Side-chain substitutions in a minibinder against a putative aldolase

The target was a putative 4-hydroxy-4-methyl-2-oxoglutarate aldolase from Eubacteriales.

Target sequence: MTDKERLEIFQQVETGCVSDAMIHFGIGAWMKGILPADPEARIYGKASTAYFDIVTPPRECLTQYELIELCEEGEVMVWNADVDTQIMGGNIYQFAMDHGINGIVIQGHTRDYGEIQKAGGAVFSLGQAIGSSPTNFRATKETVNIPVAVGGVVVRPGDYIFGDIDGVMVIPYEHVDKVLEQALLYMEWEAKIEVAIKKGLNAQEMKKVYQEIRFIDEN

Starting binder sequence: MIDLREILSDEDYERLEKALASQKSESEKRIIKKTFMKMALGARFLKNSPAAIEGLEMVIEMAES

The two are predicted to dock like this:
Amino acid sequence: MTDKERLEIFQQVETGCVSDAMIHFGIGAWMKGILPADPEARIYGKASTAYFDIVTPPRECLTQYELIELCEEGEVMVWNADVDTQIMGGNIYQFAMDHGINGIVIQGHTRDYGEIQKAGGAVFSLGQAIGSSPTNFRATKETVNIPVAVGGVVVRPGDYIFGDIDGVMVIPYEHVDKVLEQALLYMEWEAKIEVAIKKGLNAQEMKKVYQEIRFIDEN
Amino acid sequence: MIDLREILSDEDYERLEKALASQKSESEKRIIKKTFMKMALGARFLKNSPAAIEGLEMVIEMAES
């Protein structure tokens, strides 16, 4: 499967179907307590990771704008910046959008939810905080593109982030194609169920429809 | 987005468009489109062509009824 094909699937596939596929294979995980600033937000892409801490002495620090410039178009930024103050607001998010970033997932806090929502923003975090973080709370060149924890899940650089209001999943990059293929089979199965309901099938007939679920490892 | 003309014959595409146009509301059109797109993703990206074709026909028939 190509990166373009994966993105086309992520644009349409439901989070529940991807979650069910991960459960079927016993792989992947979903984040706890990471919620969207916009309840209609949808986020998908390869993870570009960074870890924030107090930098003393402050040398070779990266601003959030510099972190954005390190990302490739279509990526999702994944930050561990676990303090009670905000690390990102509307200006940083707008800069990310202008650089083709698909969204941001933060173990930490944000502000300017109204501006993010107006921009169609895919920002997922622990929630709001109005107060700004210290200016020496930063990522460095040594803390980018390393595994980071968000919502109790370790995210490796290049893992796939996928989520909406129901939750944010981390799909291991080595398993993404089989997860998406199985999720497509769950999508087909749900469509068959929806057709059966519209046709007025009874409970016994619905049992047969439910048994029609297919798995990619069964040919 | 998936181009439906890549997965449907001209005849079936016209059937779907006609069935959608006959729906009472935009909400009902949206529901049918969502159900159809669930099948269409499989038809586009999965190798099991006969099951995908049967599934697309099932959704078109539902929309026509």

Every structure and outcome here was computed rather than measured in an assay.

The first candidate changed Ser49 to Pro in helix 3 of the binder, where the serine had no lasting contact with the target. The substitution was predicted to be helpful. Proline made no steady contact either, but binder Glu54 gained a salt bridge to target Lys192, and binder Met58 settled against target Ala191 and Lys192 as binder Met39 left that lysine. Proline restricts the backbone and may have helped position helix 3. This candidate became the reference, the best design so far and the basis for further substitutions.

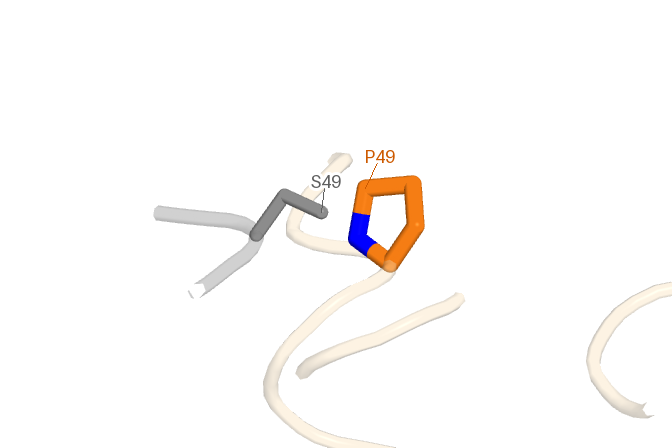
Binder Ser49 to Pro, with the old side chain gray and the new one orange; target residues, blue in the close-ups, are too distant to appear here. Throughout, dashed lines are the polar contacts of just the one model drawn; some don't hold up in repeat predictions, and the text doesn't count them.

The next candidate combined Gly42 to Val in helix 2 with Ser65 to Leu at the binder's tail. The glycine had grazed target Glu188, and the serine had rested on target Lys198. The pair was computed to be unfavorable. Valine met target Leu184, Met187 and Glu188, and leucine lay against target Lys199, but the Glu54 salt bridge and the contact of binder Met58 with target Ala191 disappeared. Added bulk at position 42 may have disturbed the seating of helix 3, although this pair could not separate the two effects.

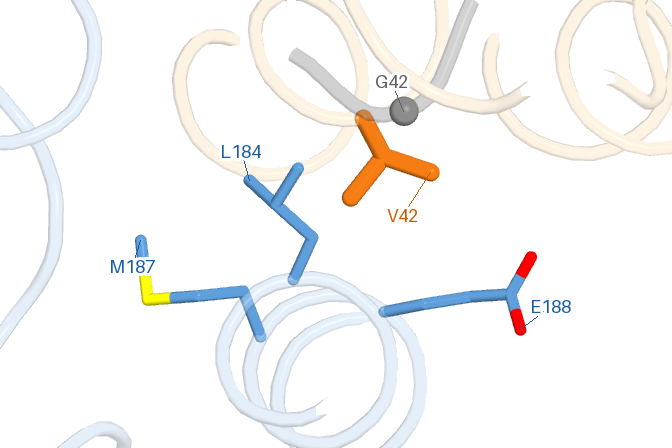
Binder Gly42 to Val, with target Leu184, Met187 and Glu188.

Lys38 to Ala altered a helix 2 residue that formed salt bridges with target Glu14 and Glu194 and lay along Met187 and Ala191. It was predicted to be strongly harmful. Alanine reached only Met187, and the binder shifted, making new contacts through residues 27, 28 and 31 while its Thr35 lost hold of the target. The lysine probably anchored the helix through both its charge and its long aliphatic stem.

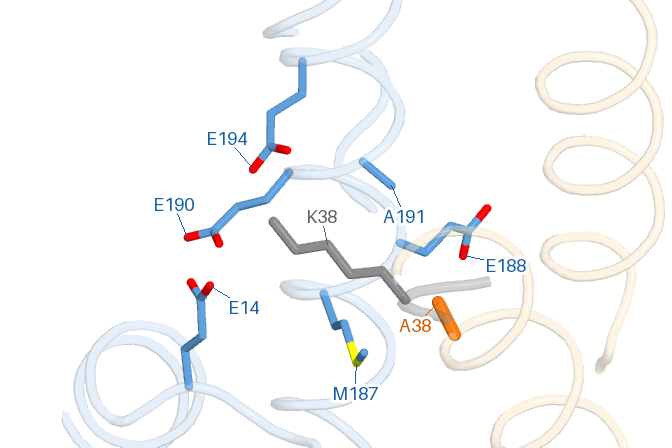
Binder Lys38 to Ala, with target Glu14, Met187, Glu188, Glu190, Ala191 and Glu194.

Met37 to His in helix 2 was tried with Glu61 to Tyr in helix 3. The methionine had brushed target Gln12, while the glutamate had formed a salt bridge with target Lys199. Together they were predicted to be harmless but of no clear benefit, and the reference was retained. Histidine hydrogen-bonded to Gln12, and tyrosine lay against target Val195 and Lys199, with a backbone hydrogen bond to the latter. These gains may have merely balanced the loss of the salt bridge and of contacts made by binder Phe45 and Ser65.

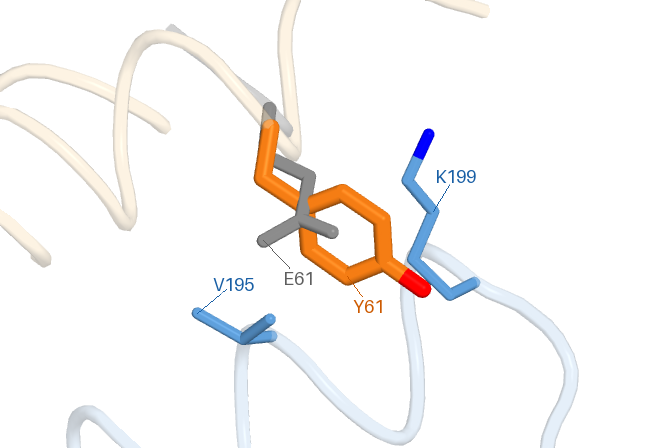
Binder Glu61 to Tyr, with target Val195 and Lys199.

In the binder loop between helices 2 and 3, Asn48 to Tyr replaced a residue in marginal contact with target Arg214. The change was computed to be highly unfavorable. Tyrosine found no steady partner, and packing changed elsewhere, with binder Met39, Met58 and Ser65 leaving target Glu188, Ala191 and Lys198, respectively. The ring may have suited the loop poorly, but the local contacts did not explain so large an effect.

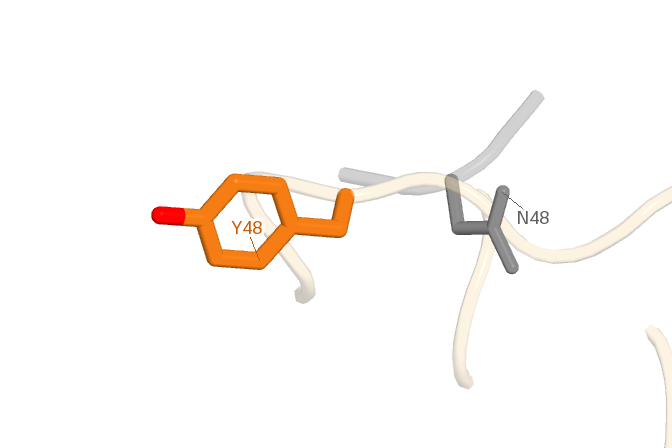
Binder Asn48 to Tyr, with the old binder superimposed on the new pose and no target residue near enough to draw.

Another candidate carried Thr35 to Val and Ala43 to Ser, both in helix 2. The threonine had touched target Ala191 and hydrogen-bonded to Glu194, whereas the alanine had no regular partner on the target. This combination was predicted to be harmful. Valine touched Glu194 without the hydrogen bond, serine stayed out of contact, and binder Lys38 lost its packing against Glu194. Removal of the threonine hydroxyl was a plausible cause, though a contribution from Ser43 could not be excluded.

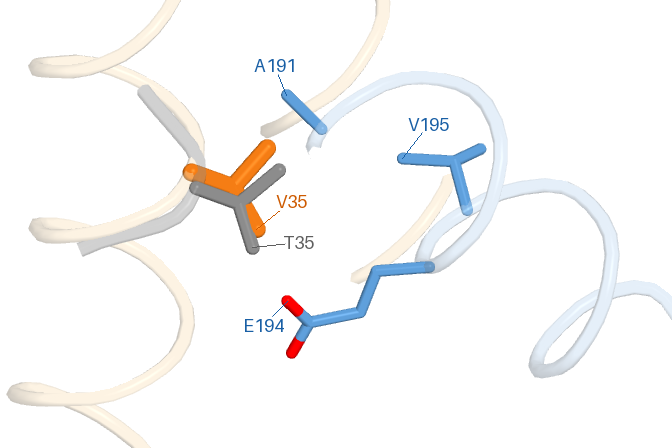
Binder Thr35 to Val, with target Ala191, Glu194 and Val195.

Phe45 to Leu in helix 2 was paired with Glu54 to Asp in helix 3. The phenylalanine had covered target Glu5, Glu8 and Ile9, and the glutamate had bridged to target Lys192. The result was computed to be highly unfavorable. The binder could not be placed reliably, so no new contacts could be assigned. Both side chains became smaller and may have fallen short of their partners, but either could have been responsible.

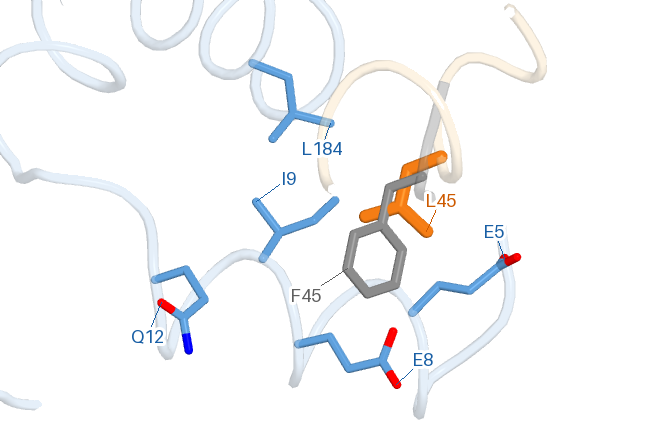
Binder Phe45 to Leu, with target Glu5, Glu8, Ile9, Gln12 and Leu184.

Leu41 to Phe and Arg44 to Phe were made together in helix 2. The leucine had sat against target Gln12 and Leu184, and the arginine had formed a salt bridge with target Glu8. These substitutions were predicted to be very harmful. Binder Phe41 kept only Gln12, Phe44 had no stable contact, and binder Met58 and Ser65 also lost packing. The rings apparently made up for neither the aliphatic fit against Leu184 nor the positive charge beside an acidic helix.

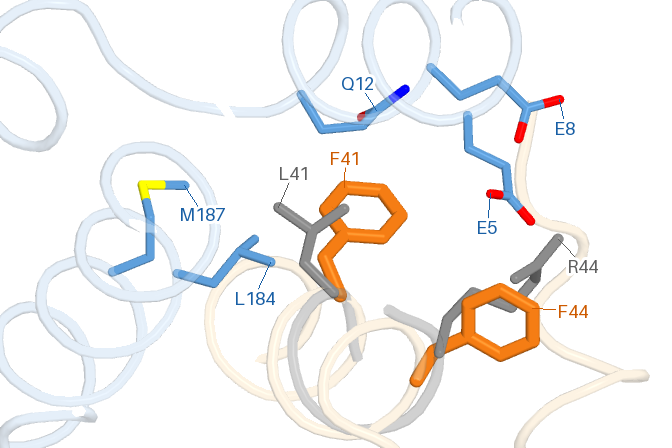
Binder Leu41 to Phe and Arg44 to Phe, with target Glu5, Glu8, Gln12, Leu184 and Met187.

In helix 3, Met58 to Trp replaced a side chain nestled against target Ala191, Lys192 and Val195. Its effect was computed to be strongly unfavorable. Tryptophan retained Lys192 and Val195 but not Ala191, and the neighboring salt bridge from binder Glu54 broke. Flexible methionine probably followed this surface more closely than a broad, rigid indole could.

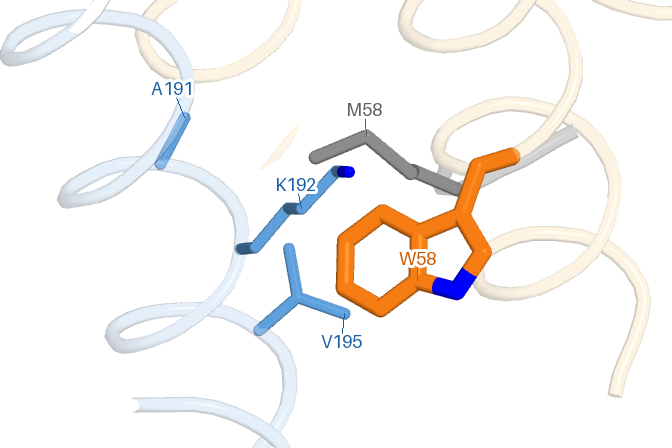
Binder Met58 to Trp, with target Ala191, Lys192 and Val195 and the old binder superimposed on the new pose.

Leu46 to Phe changed a helix 2 residue that contacted target Glu181, Leu184 and Leu185. The candidate was predicted to be very harmful to binding. The ring kept Glu181 and Leu184 and reached target Met1, Ile9 and Leu180, but gave up Leu185, while binder Lys38 and Ser65 lost packing against target Glu194 and Lys198. A wider reach at one site seemed to come at the expense of the overall fit.

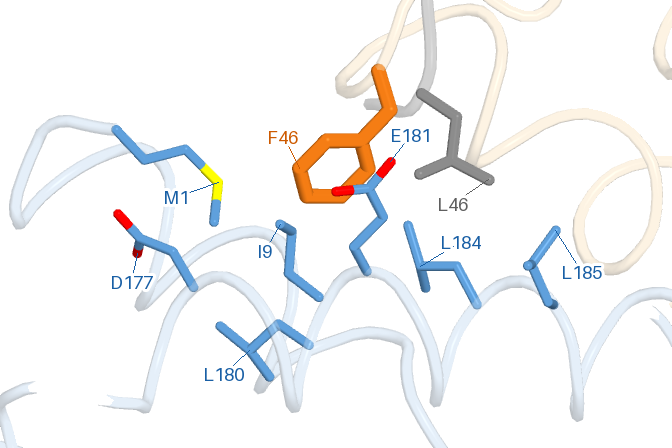
Binder Leu46 to Phe, with target Met1, Ile9, Asp177, Leu180, Glu181, Leu184 and Leu185.

Ile31 to Gln and Phe45 to Tyr were then combined in helix 2. The isoleucine had no persistent target contact, and the phenylalanine lay across target Glu5, Glu8 and Ile9. The pair was computed to be favorable. Tyrosine preserved the ring's packing and added a hydrogen bond to Glu8, while glutamine remained unengaged. The new bond was a likely contributor, although a more polar residue at position 31 might also have helped. Both substitutions joined Pro49 in the new reference.

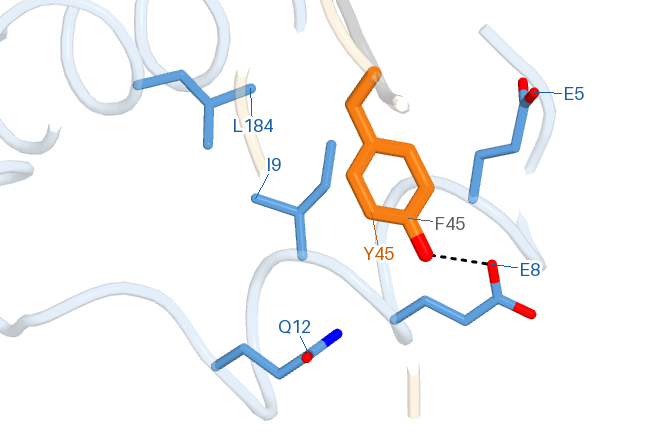
Binder Phe45 to Tyr, with target Glu5, Glu8, Ile9, Gln12 and Leu184.

Gly42 to Val and Ser65 to Leu were applied to this reference, in which the glycine just reached target Glu188 and the serine touched target Lys198 and Lys199. Here they were predicted to be strongly harmful. Valine pressed against target Leu184 and Glu188, and leucine kept only Lys199. Although binder Lys38 gained a salt bridge to target Glu190, binder Glu54 and Glu61 lost theirs, and binder Met58 left target Ala191. Helix 3 again appeared to have been loosened.

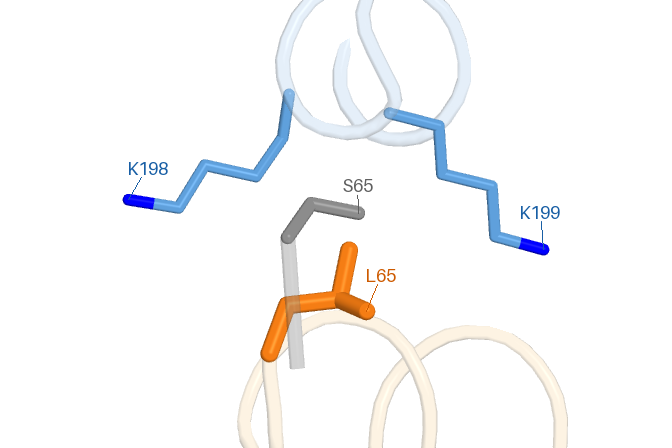
Binder Ser65 to Leu, with target Lys198 and Lys199.

Gly42 to Val was also combined with the loop substitution Asn48 to Asp. The original residues had made only glancing contact with target Glu188 and Arg214, respectively. This candidate was computed to be unfavorable. Aspartate formed a salt bridge with Arg214 and valine contacted target Leu184, Met187 and Glu188, but binder Leu46, Glu54 and Met58 parted from target Leu184, Lys192 and Ala191, respectively. The new charge pair was presumably too little to offset those losses.

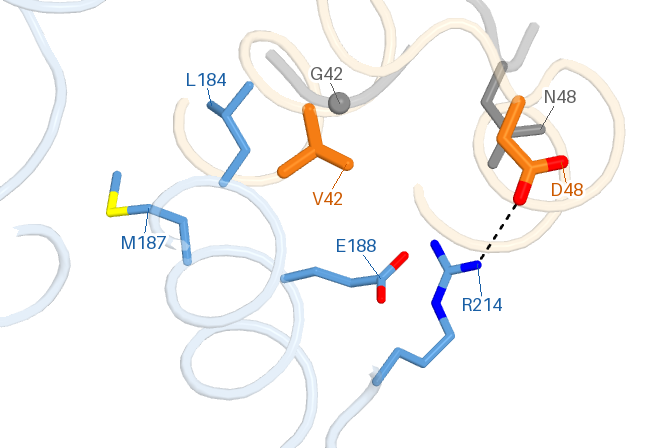
Binder Gly42 to Val and Asn48 to Asp, with target Leu184, Met187, Glu188 and Arg214.

Gly42 to Val was next made alone, again replacing the glycine that skimmed target Glu188. It was predicted to be strongly harmful. Valine met target Leu184 and Glu188, while helix 3 lost its salt bridges to target Lys192 and Lys199 and its contact with Ala191. Valine was therefore sufficient for the damage, probably by acting as a wedge where glycine allowed a close approach. The milder result of the preceding candidate suggested that binder Asp48 had partly compensated.

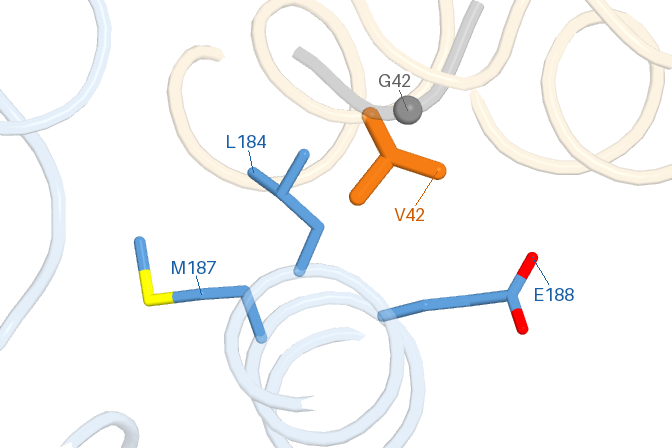
Binder Gly42 to Val, shown beside target Leu184, Met187 and Glu188.

Thr35 to Val was paired with Met37 to Asn in helix 2. The threonine had rested on target Ala191 and hydrogen-bonded to Glu194, and the methionine had scarcely reached target Gln12. The combination was computed to be unfavorable. Valine lay against target Glu194 and Val195, asparagine remained at the fringe of Gln12, and binder Lys38 again lost its packing on Glu194. Both Val35 candidates thus pointed to a role for the hydroxyl, although neither isolated it.

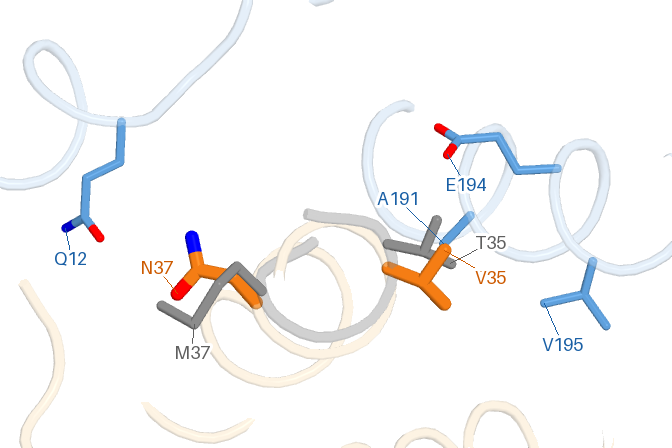
Binder Thr35 to Val and Met37 to Asn, with target Gln12, Ala191, Glu194 and Val195.

The best design carried Ile31 to Gln, Phe45 to Tyr and Ser49 to Pro. Together these were computed to be highly favorable relative to the start, and the interface was predicted with confidence.

Final binder sequence: MIDLREILSDEDYERLEKALASQKSESEKRQIKKTFMKMALGARYLKNPPAAIEGLEMVIEMAES

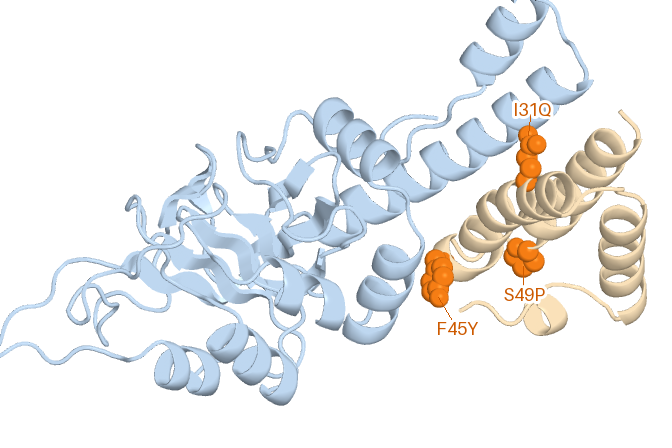
The final complex, with the target pale blue, the binder pale orange and side chains that differ from the start as orange spheres.

The predictions favored a binder that met this target's acidic and hydrophobic patches with helix 2. The preferred residues were a hydroxyl-bearing Thr35 for target Glu194, a long, positive Lys38 for target Glu14 and Glu194, and an aromatic Tyr45 lying over target Glu5, Glu8 and Ile9 with a hydrogen bond to Glu8. Binder Met39, Leu41 and Leu46 supplied nonaromatic packing around target Ala191, Leu184 and Leu185, and Gly42 appeared to leave room for a close fit.

On helix 3, the predictions favored Pro49 away from the contact surface, Glu54 opposite target Lys192, and flexible Met58 and Met62 around target Val195. Binder Glu61 and Ser65 met target Lys199, though tyrosine at position 61 was tolerated alongside His37. The predictions argued against alanine at binder position 38, valine at 42, and large rings at 46, 48 and 58. On the less direct evidence of paired substitutions, they also discouraged valine at 35, phenylalanine at 41 and 44, and smaller side chains at 45 and 54. New local contacts were generally not favored when they cost helix 3 its hold on target Ala191 and Lys192.